Biochemist: The target is an FMN-binding protein from Herpetosiphonaceae, related to pyridoxamine 5'-phosphate oxidase.

Its sequence: MMRILAPAEALALLDELSVLRIAGFDQARSASYAVPLAFVRRDQCLLIAIRATGRLAQLLQQQPQGWCIEADQINPDWTFRSVVAQASAQPLADPHIALVALAERYGRNWPQWRPNAPIQAFSLELAAIQGRHKS

The starting design, a 93-residue minibinder: MSKEAARRLSARFREASKPNEEVSIEEKNEILKEFIAVIKEFKIKHNVAFMLILIFLLILPSPEDKKEGLEIVRENTDFTDSDIKELEEILSQ

Predicted structure:
Amino acid sequence: MMRILAPAEALALLDELSVLRIAGFDQARSASYAVPLAFVRRDQCLLIAIRATGRLAQLLQQQPQGWCIEADQINPDWTFRSVVAQASAQPLADPHIALVALAERYGRNWPQWRPNAPIQAFSLELAAIQGRHKS
Amino acid sequence: MSKEAARRLSARFREASKPNEEVSIEEKNEILKEFIAVIKEFKIKHNVAFMLILIFLLILPSPEDKKEGLEIVRENTDFTDSDIKELEEILSQ
């Protein structure tokens, strides 16, 4: 049985899902772009910390609007929970806030952490959030 | 963790990230001790504490500074020998 989640339920569901996908259009390359991310939700925003020299950081700076995020948990019996939203990026003035939040959420299992890589942090402001639950 | 713990930890990260010309290595070592004290005061979970301390040590600019910071961690935490060895291995990458 499939149910559409209320917006507040969809936001709360993000706290239970470990990996986000962010997708958008890379205007300079005229190509779709999508990658997985670790994240922490704060209200209607997601905090992320990514390689400062990576393509995603460049794109979020150059093209802060027009992003889509997705997260899901799909079980072997084809039950699932999923969230999709529109996202716009804003650089964090103090990236150390994101570092502390991400360390708290993931601990040693922070999947995108890389030693000695310079980090840039963003807040992704969410809009038009849509959640689904198939039980 | 509480908002107060997160604020104190992020502030210390920010200060330690400054160049050695602004914040000397001796000052960064004292900041590390304060950082560990916040971890203890707020009873931050072991896996989170490990990651926070790793990030702090990686901020330190030279291998010698990282090694000195690791000794501060050994002296000021209850990390096991295995924890200290794991930190050392990552720092040597």
């Amino acid at each position: 049985m499939m149910r559409i989640l209320a917006p507040a339920e969809a936001l709360a569901l993000l706290d239970e899902l470990s990996v986000l996908r962010i997708a958008g259009f890379d205007q300079a390359r005229s190509a779709s772009y999508a990658v997985p991310l670790a994240f922490v939700r704060r209200d209607q925003c997601l905090l992320i910390a990514i390689r400062a020299t990576g393509r995603l950081a460049q794109l979020l700076q150059q093209q802060p609007q027009g992003w889509c995020i997705e997260a899901d948990q799909i079980n072997p019996d084809w039950t699932f929970r999923s969230v999709v939203a529109q996202a716009s990026a804003q650089p964090l003035a103090d990236p150390h806030i994101a570092l502390v939040a991400l360390a708290e959420r993931y601990g040693r299992n922070w999947p995108q952490w890389r030693p000695n890589a310079p980090i840039q942090a963003f807040s992704l402001e969410l809009a038009a959030i849509q959640g689904r639950h198939k039980s | 963790m509480s908002k107060e713990a997160a604020r104190r930890l992020s502030a210390r990260f920010r200060e330690a990230s400054k160049p050695n010309e602004e914040v000397s290595i001796e000052e960064k070592n004292e900041i590390l001790k304060e950082f560990i004290a916040v971890i203890k005061e707020f009873k931050i979970k072991h896996n989170v504490a490990f990651m926070l301390i790793l990030i702090f040590l990686l901020i330190l600019p030279s291998p010698e500074d990282k090694k000195e910071g690791l000794e501060i961690v050994r002296e000021n935490t209850d990390f096991t020998d295995s924890d200290i060895k794991e930190l050392e291995e990552i720092l040597s990458q």

What is the site like?

Structural biologist: It comprises a target helix bearing His96, Val100 and Glu104, with neighboring loops that supply Asp94, Arg108, Trp110, Trp113 and Pro115. The binder meets it mainly through its first, third and fifth helices. All structures are models, and the effects on binding are computed from them, not measured.

Biochemist: Take the best design so far as the baseline. What does proline in place of the binder's Leu9 do?

Structural biologist: It is predicted to be very damaging. Leu9, in the first helix, rests against the target's Val100, and with proline the binder cannot be placed reliably. Proline lacks the amide hydrogen a helix needs, so it may distort the helix as well as remove a close nonpolar fit.

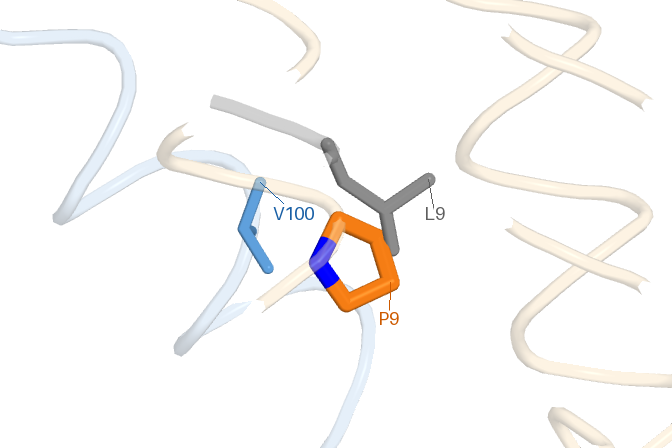
Proline in place of Leu9, overlaid on the baseline pose near target Val100, with the old side chain gray, the new one orange and target residues blue. Only one of the repeated predictions is pictured each time, with dashes for its possible hydrogen bonds; the text follows the consensus of the predictions, so the two can differ.

Biochemist: And leucine in place of Met1?

Structural biologist: Predicted affinity falls sharply. Met1, in the binder's opening loop, touches target Val100 and Glu104 and makes a backbone hydrogen bond to the latter. Leucine keeps the Glu104 interactions but leaves Val100, a small difference that hardly explains so large an effect.

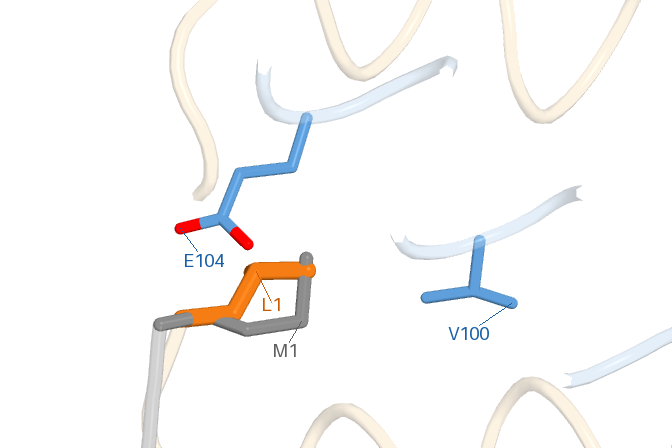
Leucine in place of Met1, with target Val100 and Glu104.

Biochemist: How about tyrosine in place of Leu9?

Structural biologist: This candidate is expected to reduce affinity greatly. As with proline, there is no trustworthy pose to compare with leucine's contact at target Val100. Tyrosine can sit in a helix, so I infer that leucine's size and shape matter too.

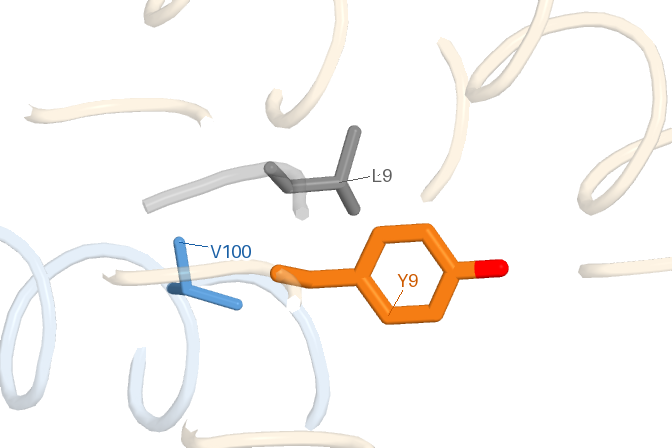
Tyrosine in place of Leu9, beside target Val100.

Biochemist: What happens with leucine in place of Phe13?

Structural biologist: It is predicted to be helpful, and becomes the baseline. Phe13, in the first helix, lies against target His96 and Val100, whereas leucine touches only His96. Elsewhere, binder Ile55 gains contact with target Leu99, and binder Ser17 loses its hydrogen bond to His96. The smaller side chain may let the binder settle more comfortably against the target helix.

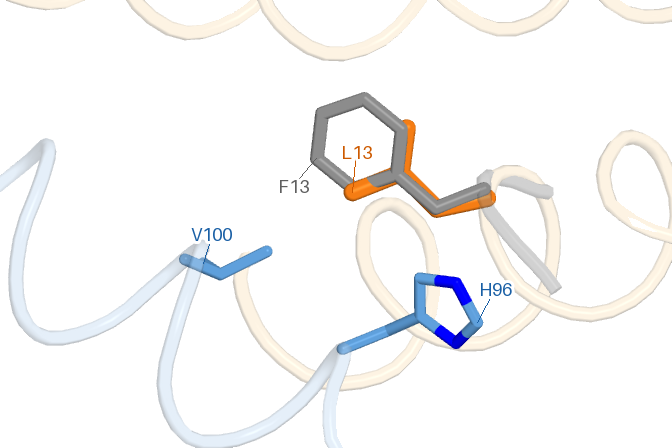
Leucine in place of Phe13, with target His96 and Val100.

Biochemist: Next door, lysine in place of Arg14?

Structural biologist: That is predicted to be tolerated, with no gain, so arginine stays. Arg14 contacts target His96 and forms a salt bridge with target Asp94. Lysine retains just the His96 contact, suggesting that the bridge contributes little, as often happens when water competes for the charges.

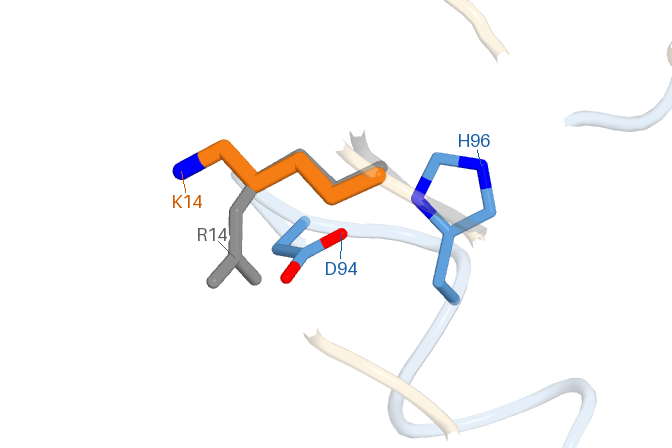
Lysine in place of Arg14, with target Asp94 and His96.

Biochemist: What about arginine in place of Met1?

Structural biologist: Predicted affinity is essentially unchanged, and the baseline stands. Arginine gives up methionine's contacts with target Val100 and Glu104 without finding a lasting partner, and binder Asp83 loses its salt bridge to target Arg108. Methionine's contacts therefore look dispensable here. Leucine's penalty at this position comes in a design that still has Phe13, but whether that matters is unclear.

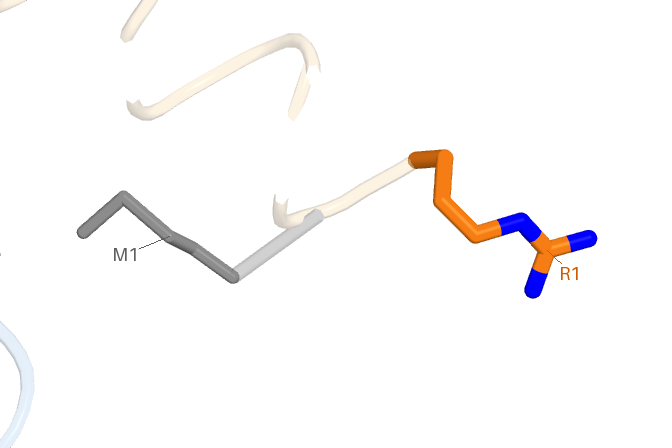
Arginine in place of Met1, with the old binder overlaid on the new pose and no target residue near enough to draw.

Biochemist: And the opposite charge, glutamate in place of Met1?

Structural biologist: It is predicted to be harmless, though not worth adopting. Glutamate also lets go of target Val100 and Glu104. With either charge giving a similar result, electrostatics at this tip seem unimportant.

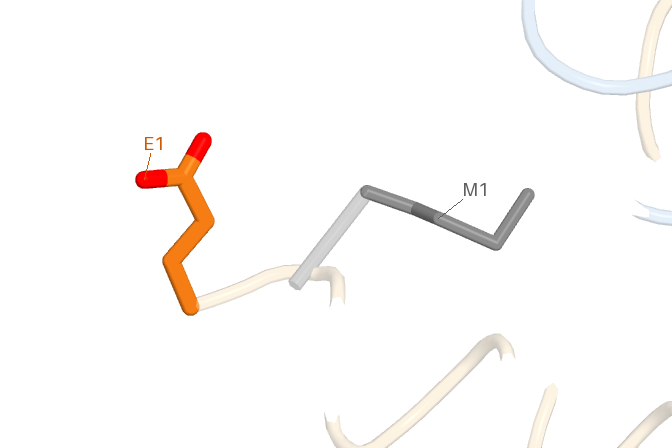
Glutamate in place of Met1, with the old binder overlaid on the new pose and no target residue within drawing range.

Biochemist: In the third helix, what does tyrosine in place of Phe50 do?

Structural biologist: The substitution is computed to be neutral, so phenylalanine remains. Both rings lie against target Arg108. Aromatic rings are common partners for arginine, and the added hydroxyl picks up no new interaction.

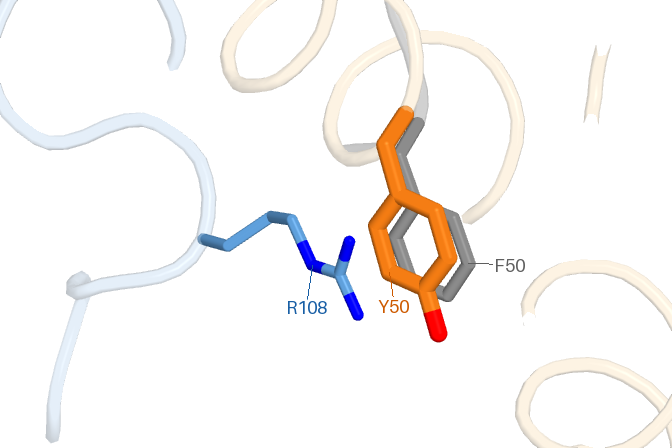
Tyrosine in place of Phe50, beside target Arg108.

Biochemist: How does isoleucine in place of Lys66 fare?

Structural biologist: Predicted affinity holds level, and lysine is kept. Neither residue at this fourth-helix position engages the target consistently, which probably explains why trading a charge for a hydrocarbon matters so little.

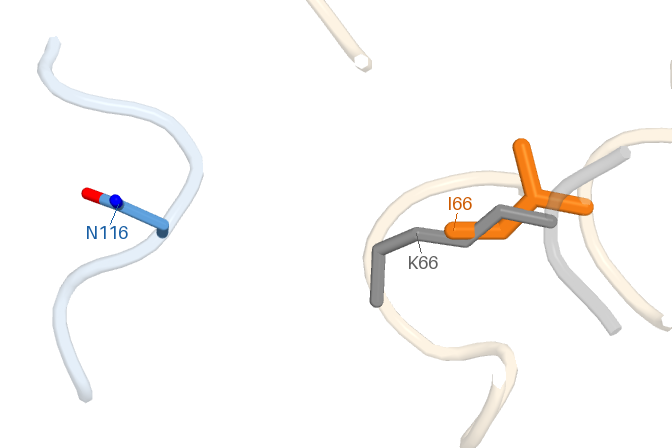
Isoleucine in place of Lys66, with target Asn116.

Biochemist: What about aspartate in place of Leu58?

Structural biologist: This candidate is expected to enhance affinity, and it takes over as the baseline. Leu58, in the third helix, sits against target Trp113 and Pro115. Aspartate preserves those contacts and adds a hydrogen bond to the backbone of target Asn116, although binder Asp83 loses its bridge to target Arg108. A short carboxylate is a good acceptor for a backbone amide, so it may help secure this loop.

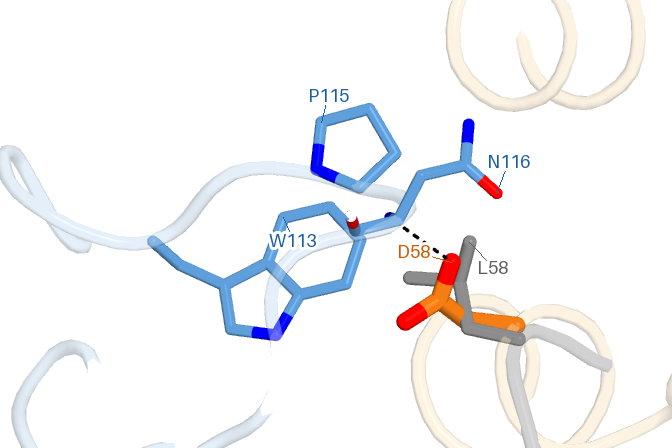
Aspartate in place of Leu58, with target Trp113, Pro115 and Asn116.

Biochemist: A turn away, lysine in place of Leu54?

Structural biologist: It is predicted to be tolerated, but isn't carried forward. Lysine meets target Trp113 as leucine does, plausibly through its hydrocarbon stem. Target Arg108 gains a hydrogen bond with binder His46, a contact with binder Met51 and the bridge to binder Asp83, yet these bring no net benefit.

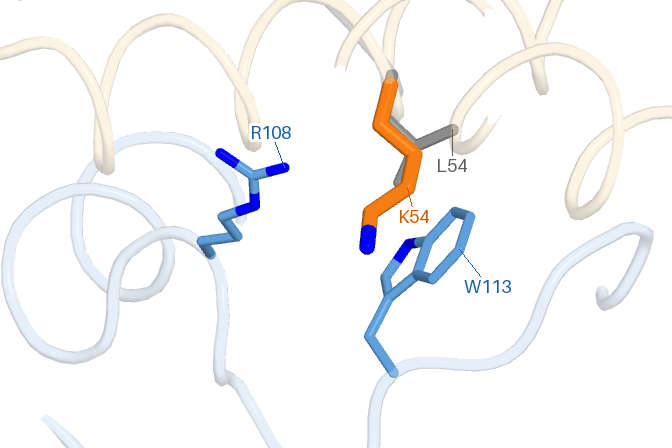
Lysine in place of Leu54, with target Arg108 and Trp113.

Biochemist: And valine in place of Leu91, in the fifth helix?

Structural biologist: No real change in affinity is expected, so leucine stays. Leu91 makes a backbone hydrogen bond to target Asn116, which valine only grazes. Meanwhile, binder Ile90 reaches target Trp113 and binder Gln93 reaches target Pro115, perhaps offsetting the loss.

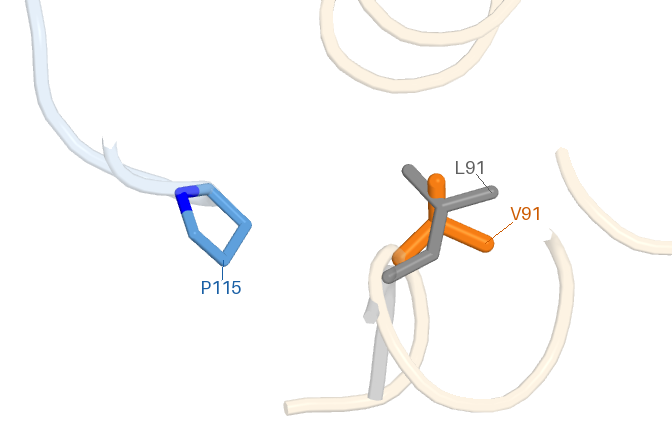
Valine in place of Leu91, near target Pro115.

Biochemist: What does glutamine in place of Asp58 do?

Structural biologist: It is computed to be unfavorable, and aspartate is retained. Glutamine still touches target Trp113 and Pro115 and bonds to the Asn116 backbone, and binder Asp83 even regains its bridge to target Arg108. The contacts don't explain the decline. Aspartate's charge or compactness may be what sets it above both glutamine and leucine.

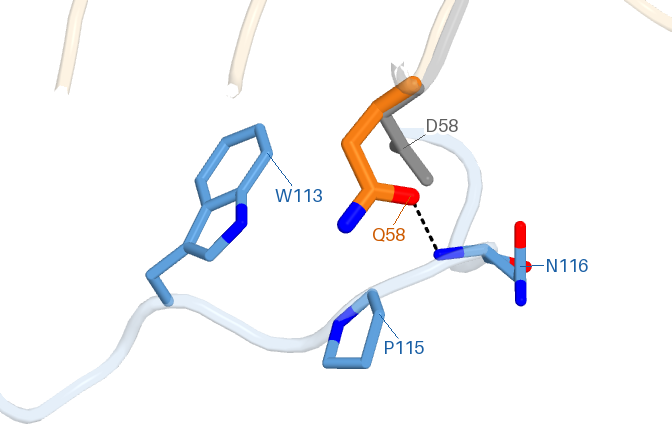
Glutamine in place of Asp58, with target Trp113, Pro115 and Asn116.

Biochemist: Back in the first helix, tyrosine in place of Ala6?

Structural biologist: Predicted affinity scarcely moves, leaving the baseline as it is. Alanine just brushes target Val100. Tyrosine lies against target Val100 and Ala101 and forms hydrogen bonds with target Arg42 and Glu104. The cost of stripping water from those polar groups may cancel what the bonds provide.

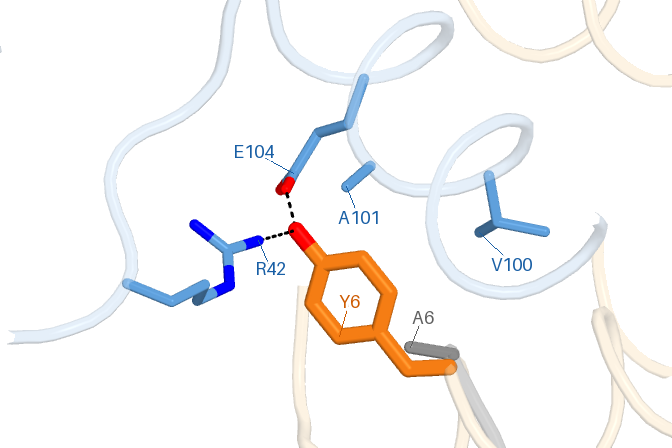
Tyrosine in place of Ala6, with target Arg42, Val100, Ala101 and Glu104.

Biochemist: How about glutamate in place of Met51?

Structural biologist: That is predicted to be harmful, so methionine stays. From the third helix, Met51 nestles among target Ala103, Gly107, Trp110 and Trp113. Glutamate loses Trp113 while keeping the others. It probably pays for bringing a charge into largely nonpolar surroundings, which suit methionine's flexible, sulfur-containing chain.

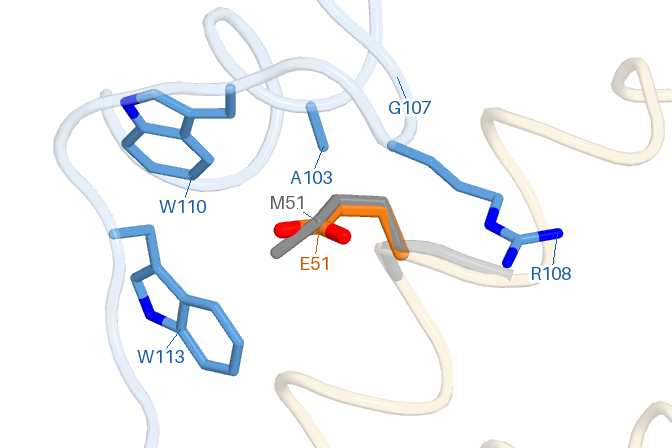
Glutamate in place of Met51, with target Ala103, Gly107, Arg108, Trp110 and Trp113.

Biochemist: And serine in place of Met1?

Structural biologist: This substitution is predicted to be harmless, without displacing the baseline. Serine drops the contacts with target Val100 and Glu104 and forms no stable replacements. Like arginine and glutamate, it suggests that these later designs don't depend on an anchored terminus.

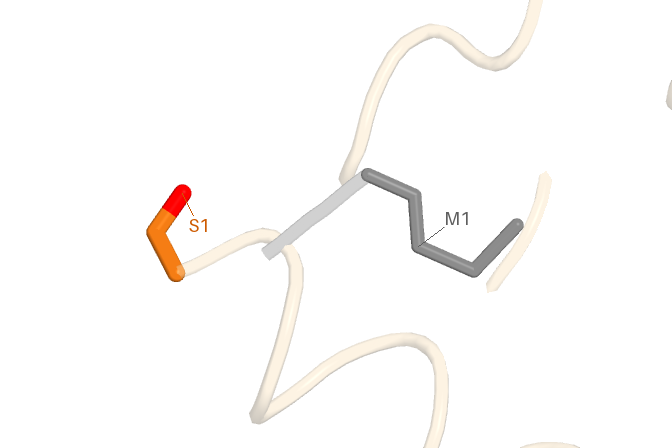
Serine in place of Met1, with the old binder overlaid on the new pose and no target residue close enough to show.

Biochemist: What happens with isoleucine in place of Ser10?

Structural biologist: The computed effect is negligible, and serine remains. Both first-helix residues contact target His96 and Ile97, and the larger isoleucine extends to Val100. Binder Ser17 recovers its hydrogen bond to His96, while binder Met51 and Asp83 engage target Arg108. Why these additions yield nothing isn't evident.

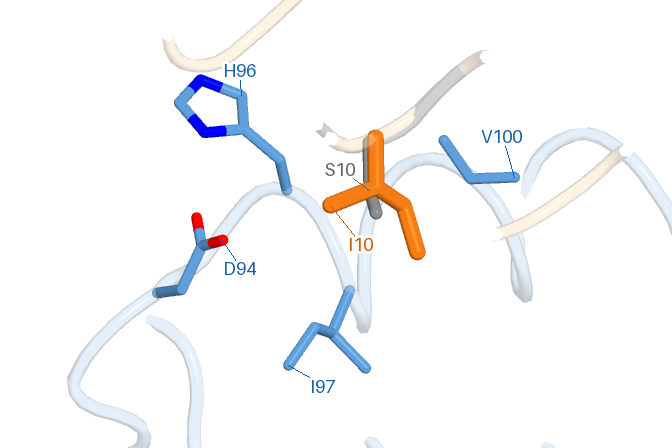
Isoleucine in place of Ser10, with target Asp94, His96, Ile97 and Val100.

Biochemist: And leucine in place of Ile55?

Structural biologist: It is predicted to be tolerated but no better, so isoleucine is kept. Ile55, in the third helix, touches target Leu99 and Trp113, and leucine adds Trp110. The two isomers seem to cover this hydrophobic patch comparably.

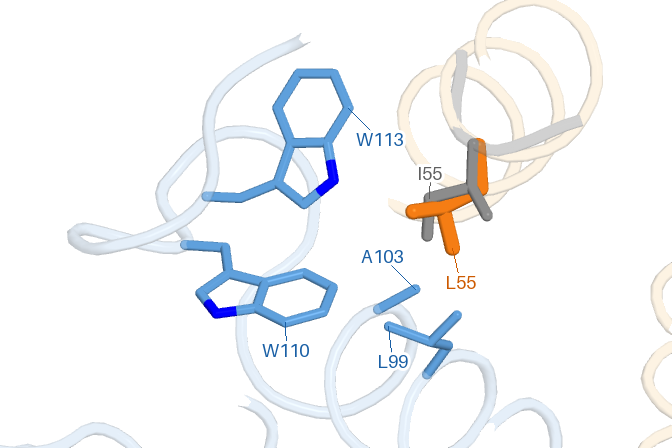
Leucine in place of Ile55, with target Leu99, Ala103, Trp110 and Trp113.

Biochemist: Which design comes out best overall?

Structural biologist: The one with leucine in place of Phe13 and aspartate in place of Leu58. Its predicted binding is far better than the starting design's, and its interface is modelled with confidence.

Its sequence: MSKEAARRLSARLREASKPNEEVSIEEKNEILKEFIAVIKEFKIKHNVAFMLILIFLDILPSPEDKKEGLEIVRENTDFTDSDIKELEEILSQ

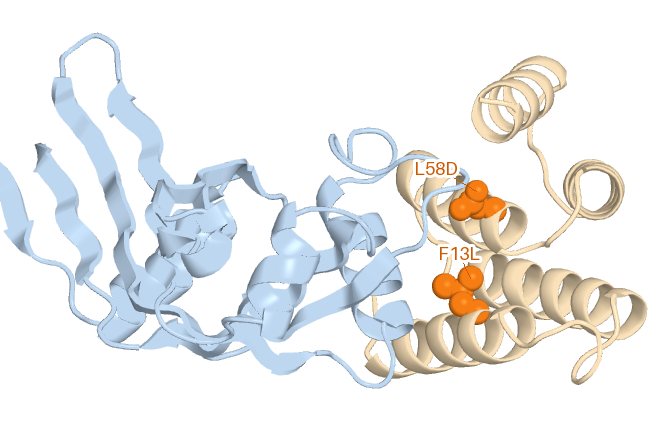
The whole final complex, with the target pale blue, the binder pale orange and the side chains that differ from the start as orange spheres.

Biochemist: So what does this target want from a binder?

Structural biologist: Against the target's Val100 and His96, the predictions favor leucines at binder positions 9 and 13. Around the target's Trp110 and Trp113, they favor methionine at binder position 51, with isoleucine or leucine at 55. At 58, facing the target loop from Trp113 to Asn116, they prefer short, charged aspartate to leucine or glutamine. Either phenylalanine or tyrosine serves at 50, beside target Arg108.

Binder positions 6, 10, 14, 54, 66 and 91 accept the alternatives considered, and extra contacts alone don't ensure higher predicted affinity. The predictions argue against proline or tyrosine at 9, glutamate at 51 and, at least in the starting design, leucine at 1.